Scientist: The site on this LpdD-like chaperone-like domain-containing protein from Paenibacillaceae mixes a helix bearing both acidic and basic side chains with nonpolar groups and exposed backbone. How does a nanobody complement all of these at once?

The target sequence is: MGTFDDLELKAIRLGLDHLIVITGGAAHVGAASTSFPAANGAIETYTAAVPGHKEHLLTDGLADQISRQLGVTAVVVMGIHYDGLKPEEIEEISRRTERMVDSYIAEIKSANG

The starting nanobody is: EVQLVESGGGLVKPGGSLRLSCAASGFTSNIVGMAWFRQAPGKEREFVSAIYVAGPTYYADSVKGRFTISRDNAKNSLYLQMNSLRAEDTAVYYCAALSAKDWRGDFDYWGQGTLVTVSS

Co-folded model of the target and the binder:
Amino acid sequence: MGTFDDLELKAIRLGLDHLIVITGGAAHVGAASTSFPAANGAIETYTAAVPGHKEHLLTDGLADQISRQLGVTAVVVMGIHYDGLKPEEIEEISRRTERMVDSYIAEIKSANG
Amino acid sequence: EVQLVESGGGLVKPGGSLRLSCAASGFTSNIVGMAWFRQAPGKEREFVSAIYVAGPTYYADSVKGRFTISRDNAKNSLYLQMNSLRAEDTAVYYCAALSAKDWRGDFDYWGQGTLVTVSS
């Protein structure tokens, strides 16, 4: 198994909405973000972060992207933990999770078309 | 850069109908949603309706059942069919567009508005 190949995305459909769980390493929940089209027509995002965890730096943008692209509510929960990460490895995790979400969005758009 | 131009406003009697149009031009490939807002004299701008490229539509409670939003994917045009118009629908109606950019906040692009007056 290559570095970070255990990153995994699981999705649950809640009617029209999406719950996304991204895990990796010795996973335990670090953050959850909910994004949705608000009453004023804009996308709003609310985030709960576990103290000492930095997944909210990723979940905010990922939830916003799903909600914005699909026009519905999206929840992204993230639990990623690897010991001794270097800055470039944090960047690689960020890029991989973004690609996983992009692929998910593309699958949904293809199924709806 | 995206440009939005509204048309179709005018004077109409209560109970009447109007159809508003919004033409989008420029770099429209990044648009993921479009919406109508309105602003009556002396009031703040308020949300009317939105449609996302992915399909979902949304309406303010005050217009549900009377207004229908639609979009022509091929022409990058947004429409608002307004039926059963009331005096309180009098406002300048604005077209707005939401981009794919990873930004939080309001709609990125706005038109200049078209006036709808509902009066006897």

Colleague: We can compare candidates, each one mutation away from the running best. The structures are computed, and every effect on binding is a judgment from a modelled interface rather than a measurement. Numbering is sequential along each chain, not by an antibody scheme.

Scientist: What does Y52R in the binder's CDR2 do?

Colleague: It is predicted to weaken binding. The tyrosine lies against target P37, I43 and G71, whereas the arginine candidate cannot be placed reliably. A flexible, charged side chain probably suits this nonpolar patch less well than a ring.

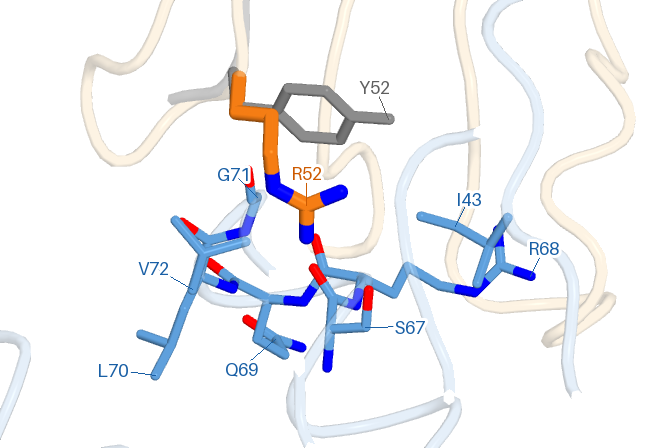
Y52R laid onto the earlier pose, with the old side chain gray, the new one orange and target residues, including I43, R68 and G71, blue. Throughout, dashed lines are the polar contacts of just the one model drawn; a bond that most other predictions lack is treated as absent in the text.

Scientist: And G105F, in CDR3?

Colleague: Predicted binding is weaker. The glycine only grazes target A42 and I43, and with phenylalanine the binding geometry is uncertain. There may be no room for a ring, or the loop may need glycine's flexibility.

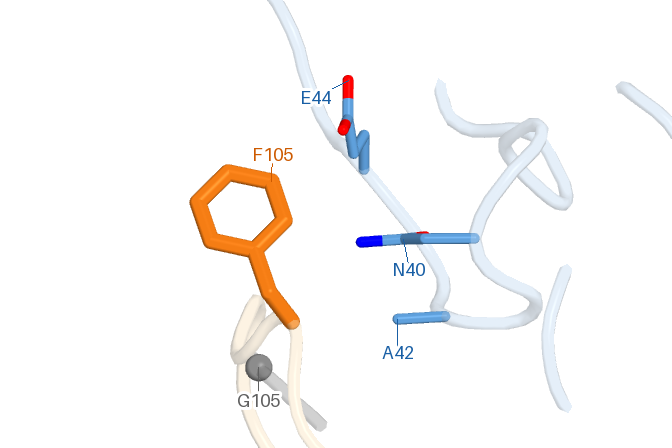
G105F laid onto the earlier pose, near target N40, A42 and E44.

Scientist: What about L98V in the same loop?

Colleague: This is predicted to weaken binding. Leucine rests against target R68, and no dependable pose emerges with valine. Arginine has a hydrocarbon stem to pack against, which the shorter valine may not reach.

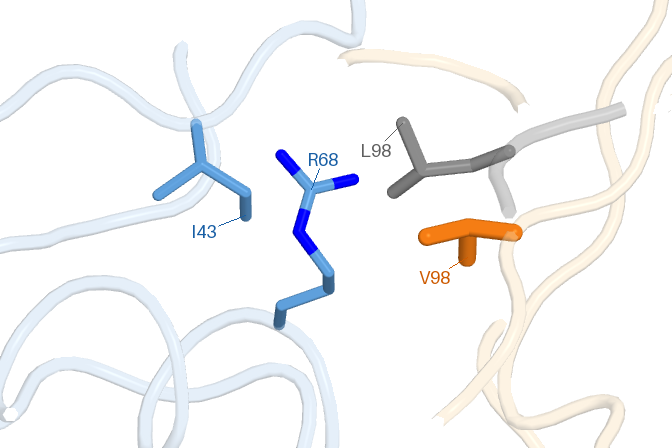
L98V with target I43 and R68.

Scientist: How does V32E in CDR1 fare?

Colleague: Predicted binding is weaker, so the starting design remains the running best. Valine touches target R68 and Q69. Glutamate could in principle pair with that arginine, but this candidate has no trustworthy placement. A small nonpolar group seems to serve better here.

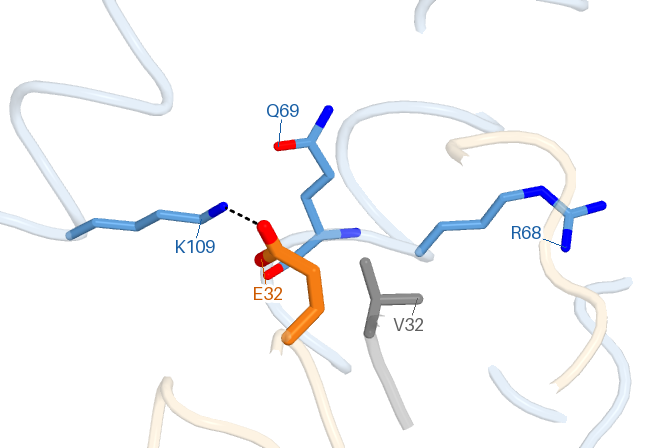
V32E with target R68, Q69 and K109.

Scientist: What happens with D102S in CDR3?

Colleague: It is predicted to strengthen binding, and this candidate becomes the running best. The aspartate sits near target D64, another negative charge, while the neutral serine hydrogen-bonds to target R68. Both the relief of repulsion and the new bond plausibly contribute.

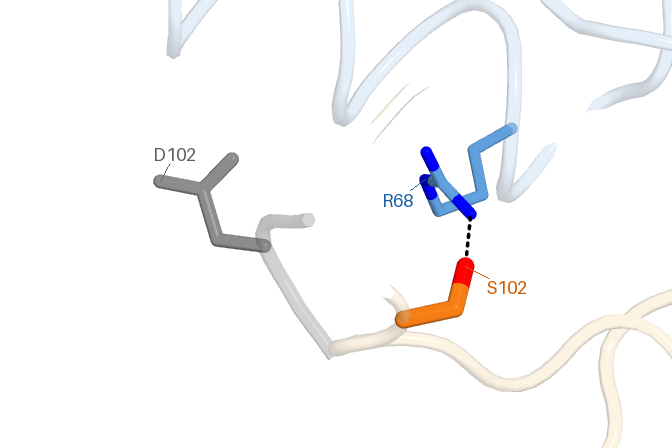
D102S beside target R68, with the old binder laid onto the new pose.

Scientist: With that serine in place, what does Y52L do in CDR2?

Colleague: Predicted binding is much weaker. Tyrosine's packing against target P37, I43 and G71 gives way to an unreliable pose. Since both leucine and arginine fall short, the patch appears to favor a broad aromatic surface, beyond simple hydrophobicity.

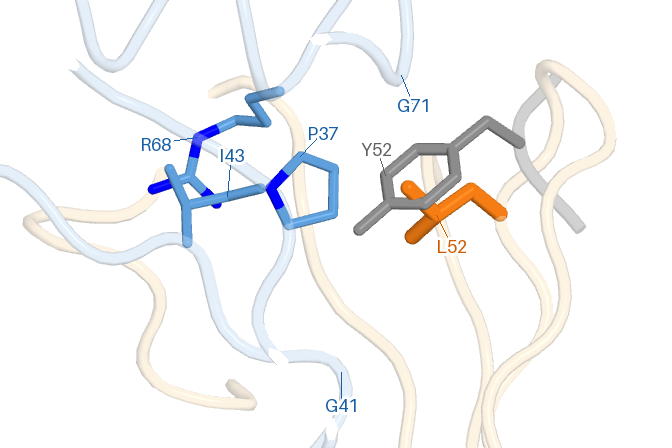
Y52L with target P37, G41, I43, R68 and G71.

Scientist: And R104F in CDR3?

Colleague: It is predicted to weaken binding greatly. The arginine forms a salt bridge with target D60, and the phenylalanine candidate finds no convincing placement. Losing the charge pair is a likely cause.

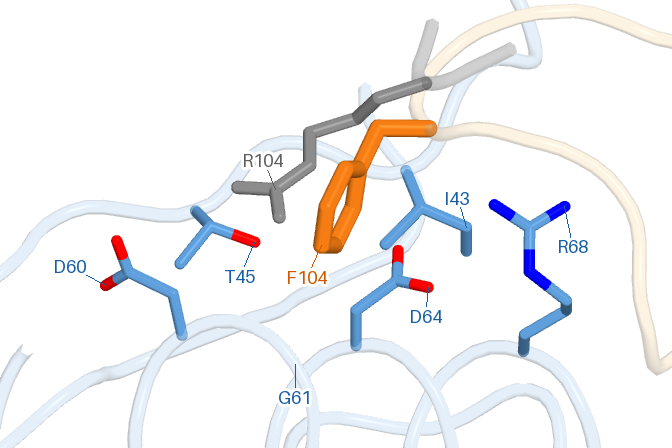
R104F with target residues including D60, D64 and R68.

Scientist: What about A54V in CDR2?

Colleague: Predicted binding is far weaker. Alanine sits against target L70, while the complex with valine is uncertain. The branched side chain might be awkward in this design, but the contacts do not establish why.

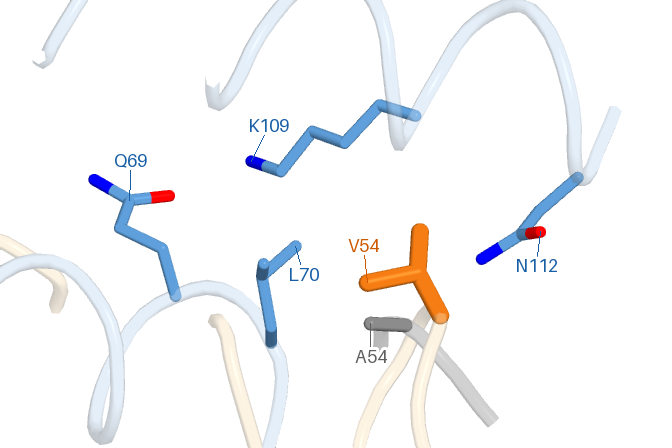
A54V with target Q69, L70, K109 and N112.

Scientist: How does F107Y in CDR3 compare?

Colleague: Predicted binding is stronger, and the mutation joins D102S in the running best. Tyrosine keeps phenylalanine's packing against target G41 and adds a hydrogen bond to that residue's backbone. The added hydroxyl probably helps by finding a polar partner without sacrificing the ring.

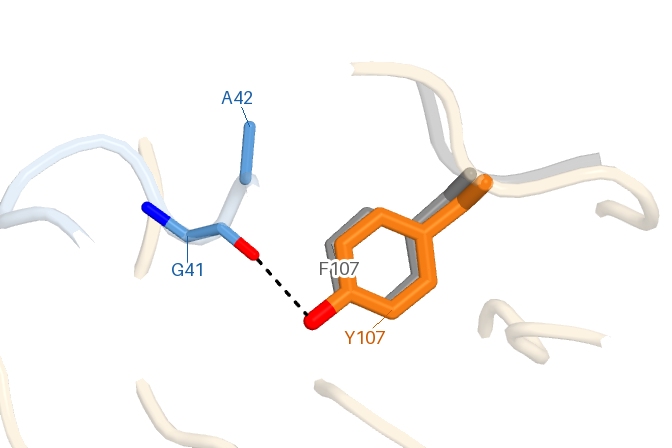
F107Y with target G41 and A42.

Scientist: What does L98V in CDR3 do on this background?

Colleague: It is predicted to weaken binding sharply. Leucine still leans on target R68, and the valine candidate again cannot be positioned with confidence. Both results suggest that leucine's reach or shape matters in these designs.

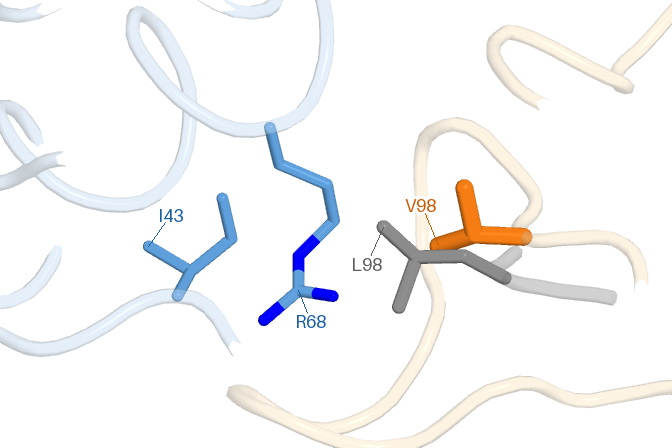
L98V beside target I43 and R68.

Scientist: And A54V in CDR2, on the same background?

Colleague: Predicted binding is about unchanged, so the running best keeps alanine. Valine retains the contact with target L70 and also reaches target K109, with no evident benefit. Its earlier penalty thus seems to depend on the rest of the binder.

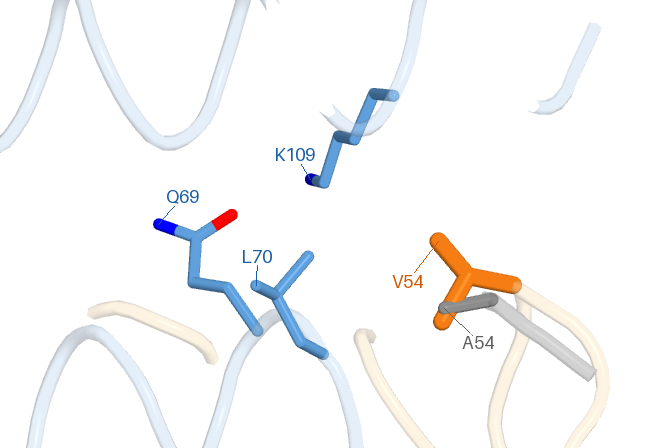
A54V beside target Q69, L70 and K109.

Scientist: What about P56T, also in CDR2?

Colleague: Predicted binding is much weaker. Proline nestles against target G71 and V72, and threonine leaves the pose in doubt. The proline ring may both supply a nonpolar surface and hold the loop in shape.

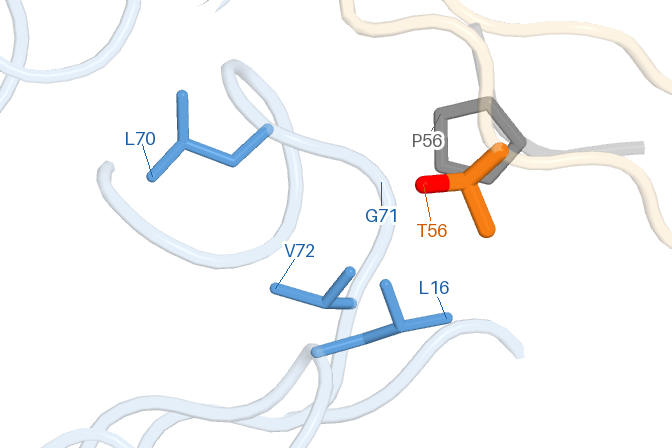
P56T with target L16, L70, G71 and V72.

Scientist: What does W103V in CDR3 do?

Colleague: It is predicted to strengthen binding greatly and is carried into the running best. Both side chains only brush target R68, so direct contact does not explain it. Elsewhere, binder F37 gains packing against target N40, binder Y52 a hydrogen bond to the backbone of target G41, and binder R104 packing against target D64.

In exchange, binder V32 parts from target Q69, binder L98 parts from target R68, and the backbone of binder A100 loses its hydrogen bond to target Q65. Removing the bulky tryptophan may let the nanobody settle into a better overall fit.

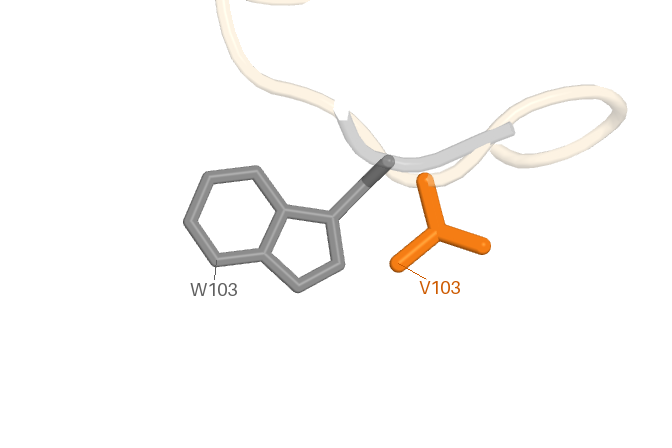
W103V with the old binder laid onto the new pose and no target residue close enough to draw.

Scientist: From there, how does Y107V in CDR3 fare?

Colleague: Predicted binding is far weaker. In the running best, the tyrosine now lies against target A42 and hydrogen-bonds to the backbone of target N40 and A42. Valine yields no reliable complex, presumably because it lacks both the reach and the hydroxyl.

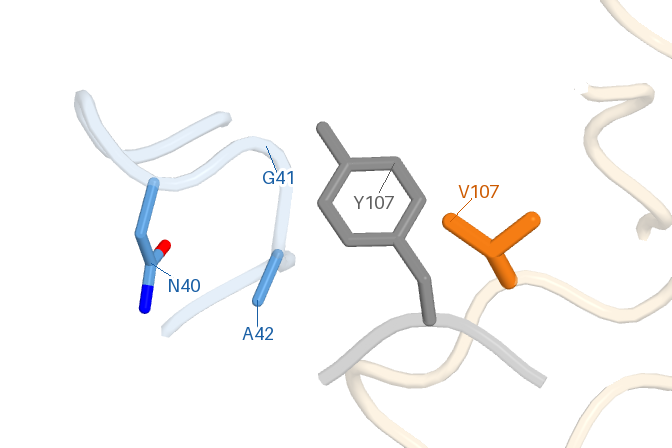
Y107V with target N40, G41 and A42.

Scientist: And Y107K?

Colleague: That too is predicted to weaken binding greatly. Lysine is long and can donate hydrogen bonds, yet no credible pose shows it replacing tyrosine at target N40 and A42. Together with phenylalanine and valine, it suggests a preference for a rigid ring with a polar tip.

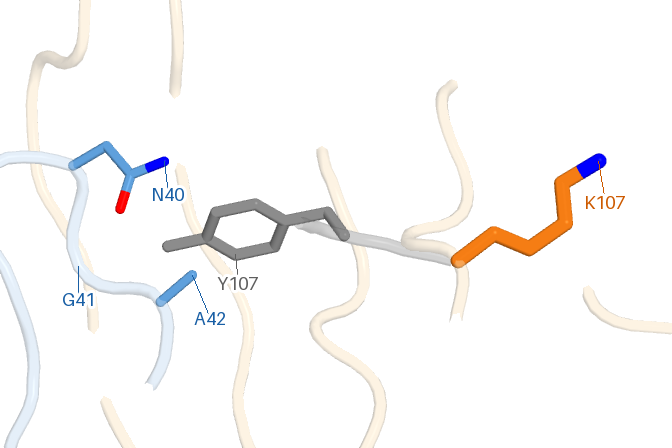
Y107K laid onto the earlier pose, near target N40, G41 and A42.

Scientist: What happens with Y58V in CDR2?

Colleague: Predicted binding is much weaker. The tyrosine packs against target P37 and hydrogen-bonds to the backbone of target G71. The valine candidate's placement is uncertain, and such a short, nonpolar side chain is unlikely to do both jobs.

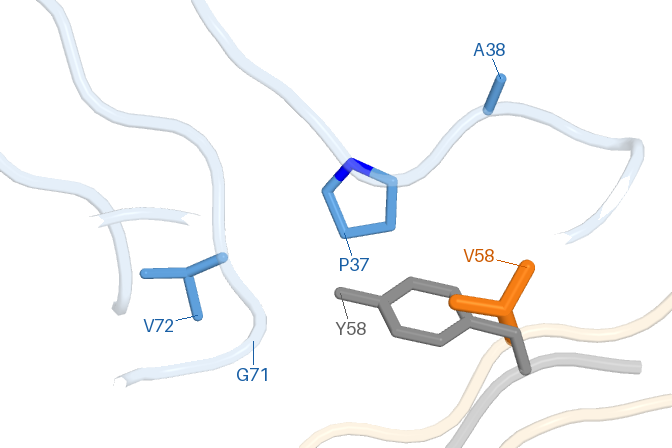
Y58V with target P37, A38, G71 and V72.

Scientist: What about V32D in CDR1?

Colleague: It is predicted to weaken binding substantially. Valine contacts target R68, whereas aspartate contacts target Q69 instead. Binder L98 regains target R68, but binder F37 leaves target N40, and binder Y52 and R104 lose their hydrogen bonds to the target backbone at G41 and D60, respectively. The acid seems to unsettle the wider interface. As with glutamate, a nearby arginine does not guarantee a salt bridge.

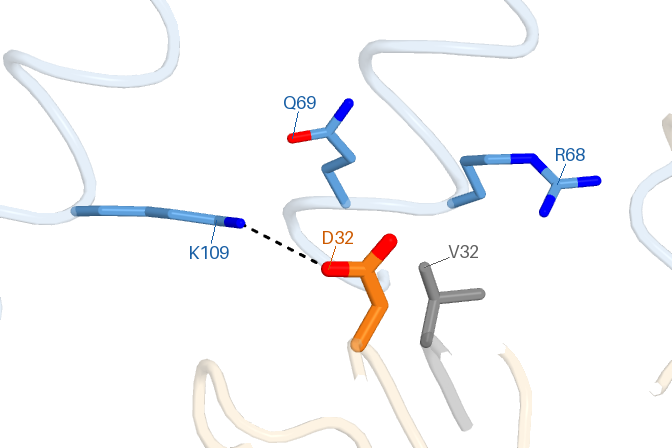
V32D with target R68, Q69 and K109.

Scientist: How does S102I in CDR3 compare?

Colleague: Predicted binding is weaker, so serine stays. In the running best, its hydrogen bond to target R68 is a backbone one. Isoleucine trades that for packing against target D64, while binder R104 gains a hydrogen bond to target T45. The larger side chain may shift the loop, with the new contacts failing to repay the lost bond.

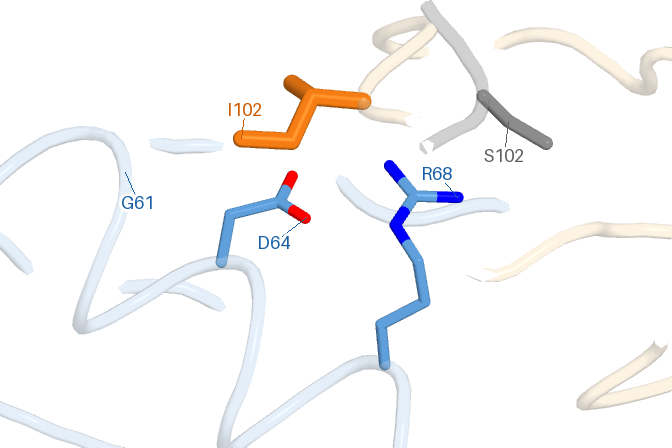
S102I near target G61, D64 and R68, with the old binder laid onto the new pose.

Scientist: Which candidate is best overall?

Colleague: The one carrying D102S, W103V and F107Y. Its predicted binding is much stronger than the starting design's, and its interface is modelled with confidence.

Its sequence is: EVQLVESGGGLVKPGGSLRLSCAASGFTSNIVGMAWFRQAPGKEREFVSAIYVAGPTYYADSVKGRFTISRDNAKNSLYLQMNSLRAEDTAVYYCAALSAKSVRGDYDYWGQGTLVTVSS

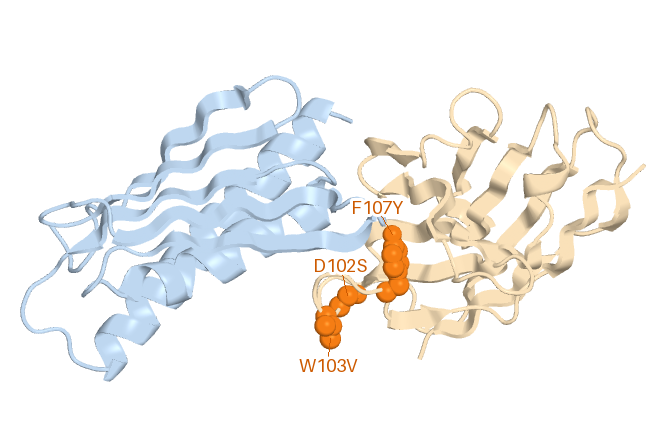
The whole final complex, with the target pale blue, the binder pale orange and the side chains that differ from the start as orange spheres.

Scientist: So what does this target want from a binder?

Colleague: Around target P37, I43, G71 and V72, the predictions favor rings: binder Y52, P56 and Y58, with both tyrosines also bonding to the target backbone. Along target N40 to I43, they favor tyrosine at binder 107 and glycine at binder 105, whose backbone bonds to target N40 and I43. The binder's framework residues F37 and F47 also pack here, though no mutation tests them.

Against the charged helix, they favor arginine at binder 104, forming salt bridges with target D60 and D64 despite the nearby target R68. That target arginine is met by the nonpolar binder V32 and by backbone hydrogen bonds from binder S99 and S102. Binder 102 does best small and neutral, and binder 103 does better with valine than tryptophan.

On the binder, the predictions argue against acids at 32 or 102, bulk at 102, 103 or 105, and giving up the interface rings or the charge at 104. Valine at 98 is disfavored in both backgrounds tried, and valine at 54 is neutral at best.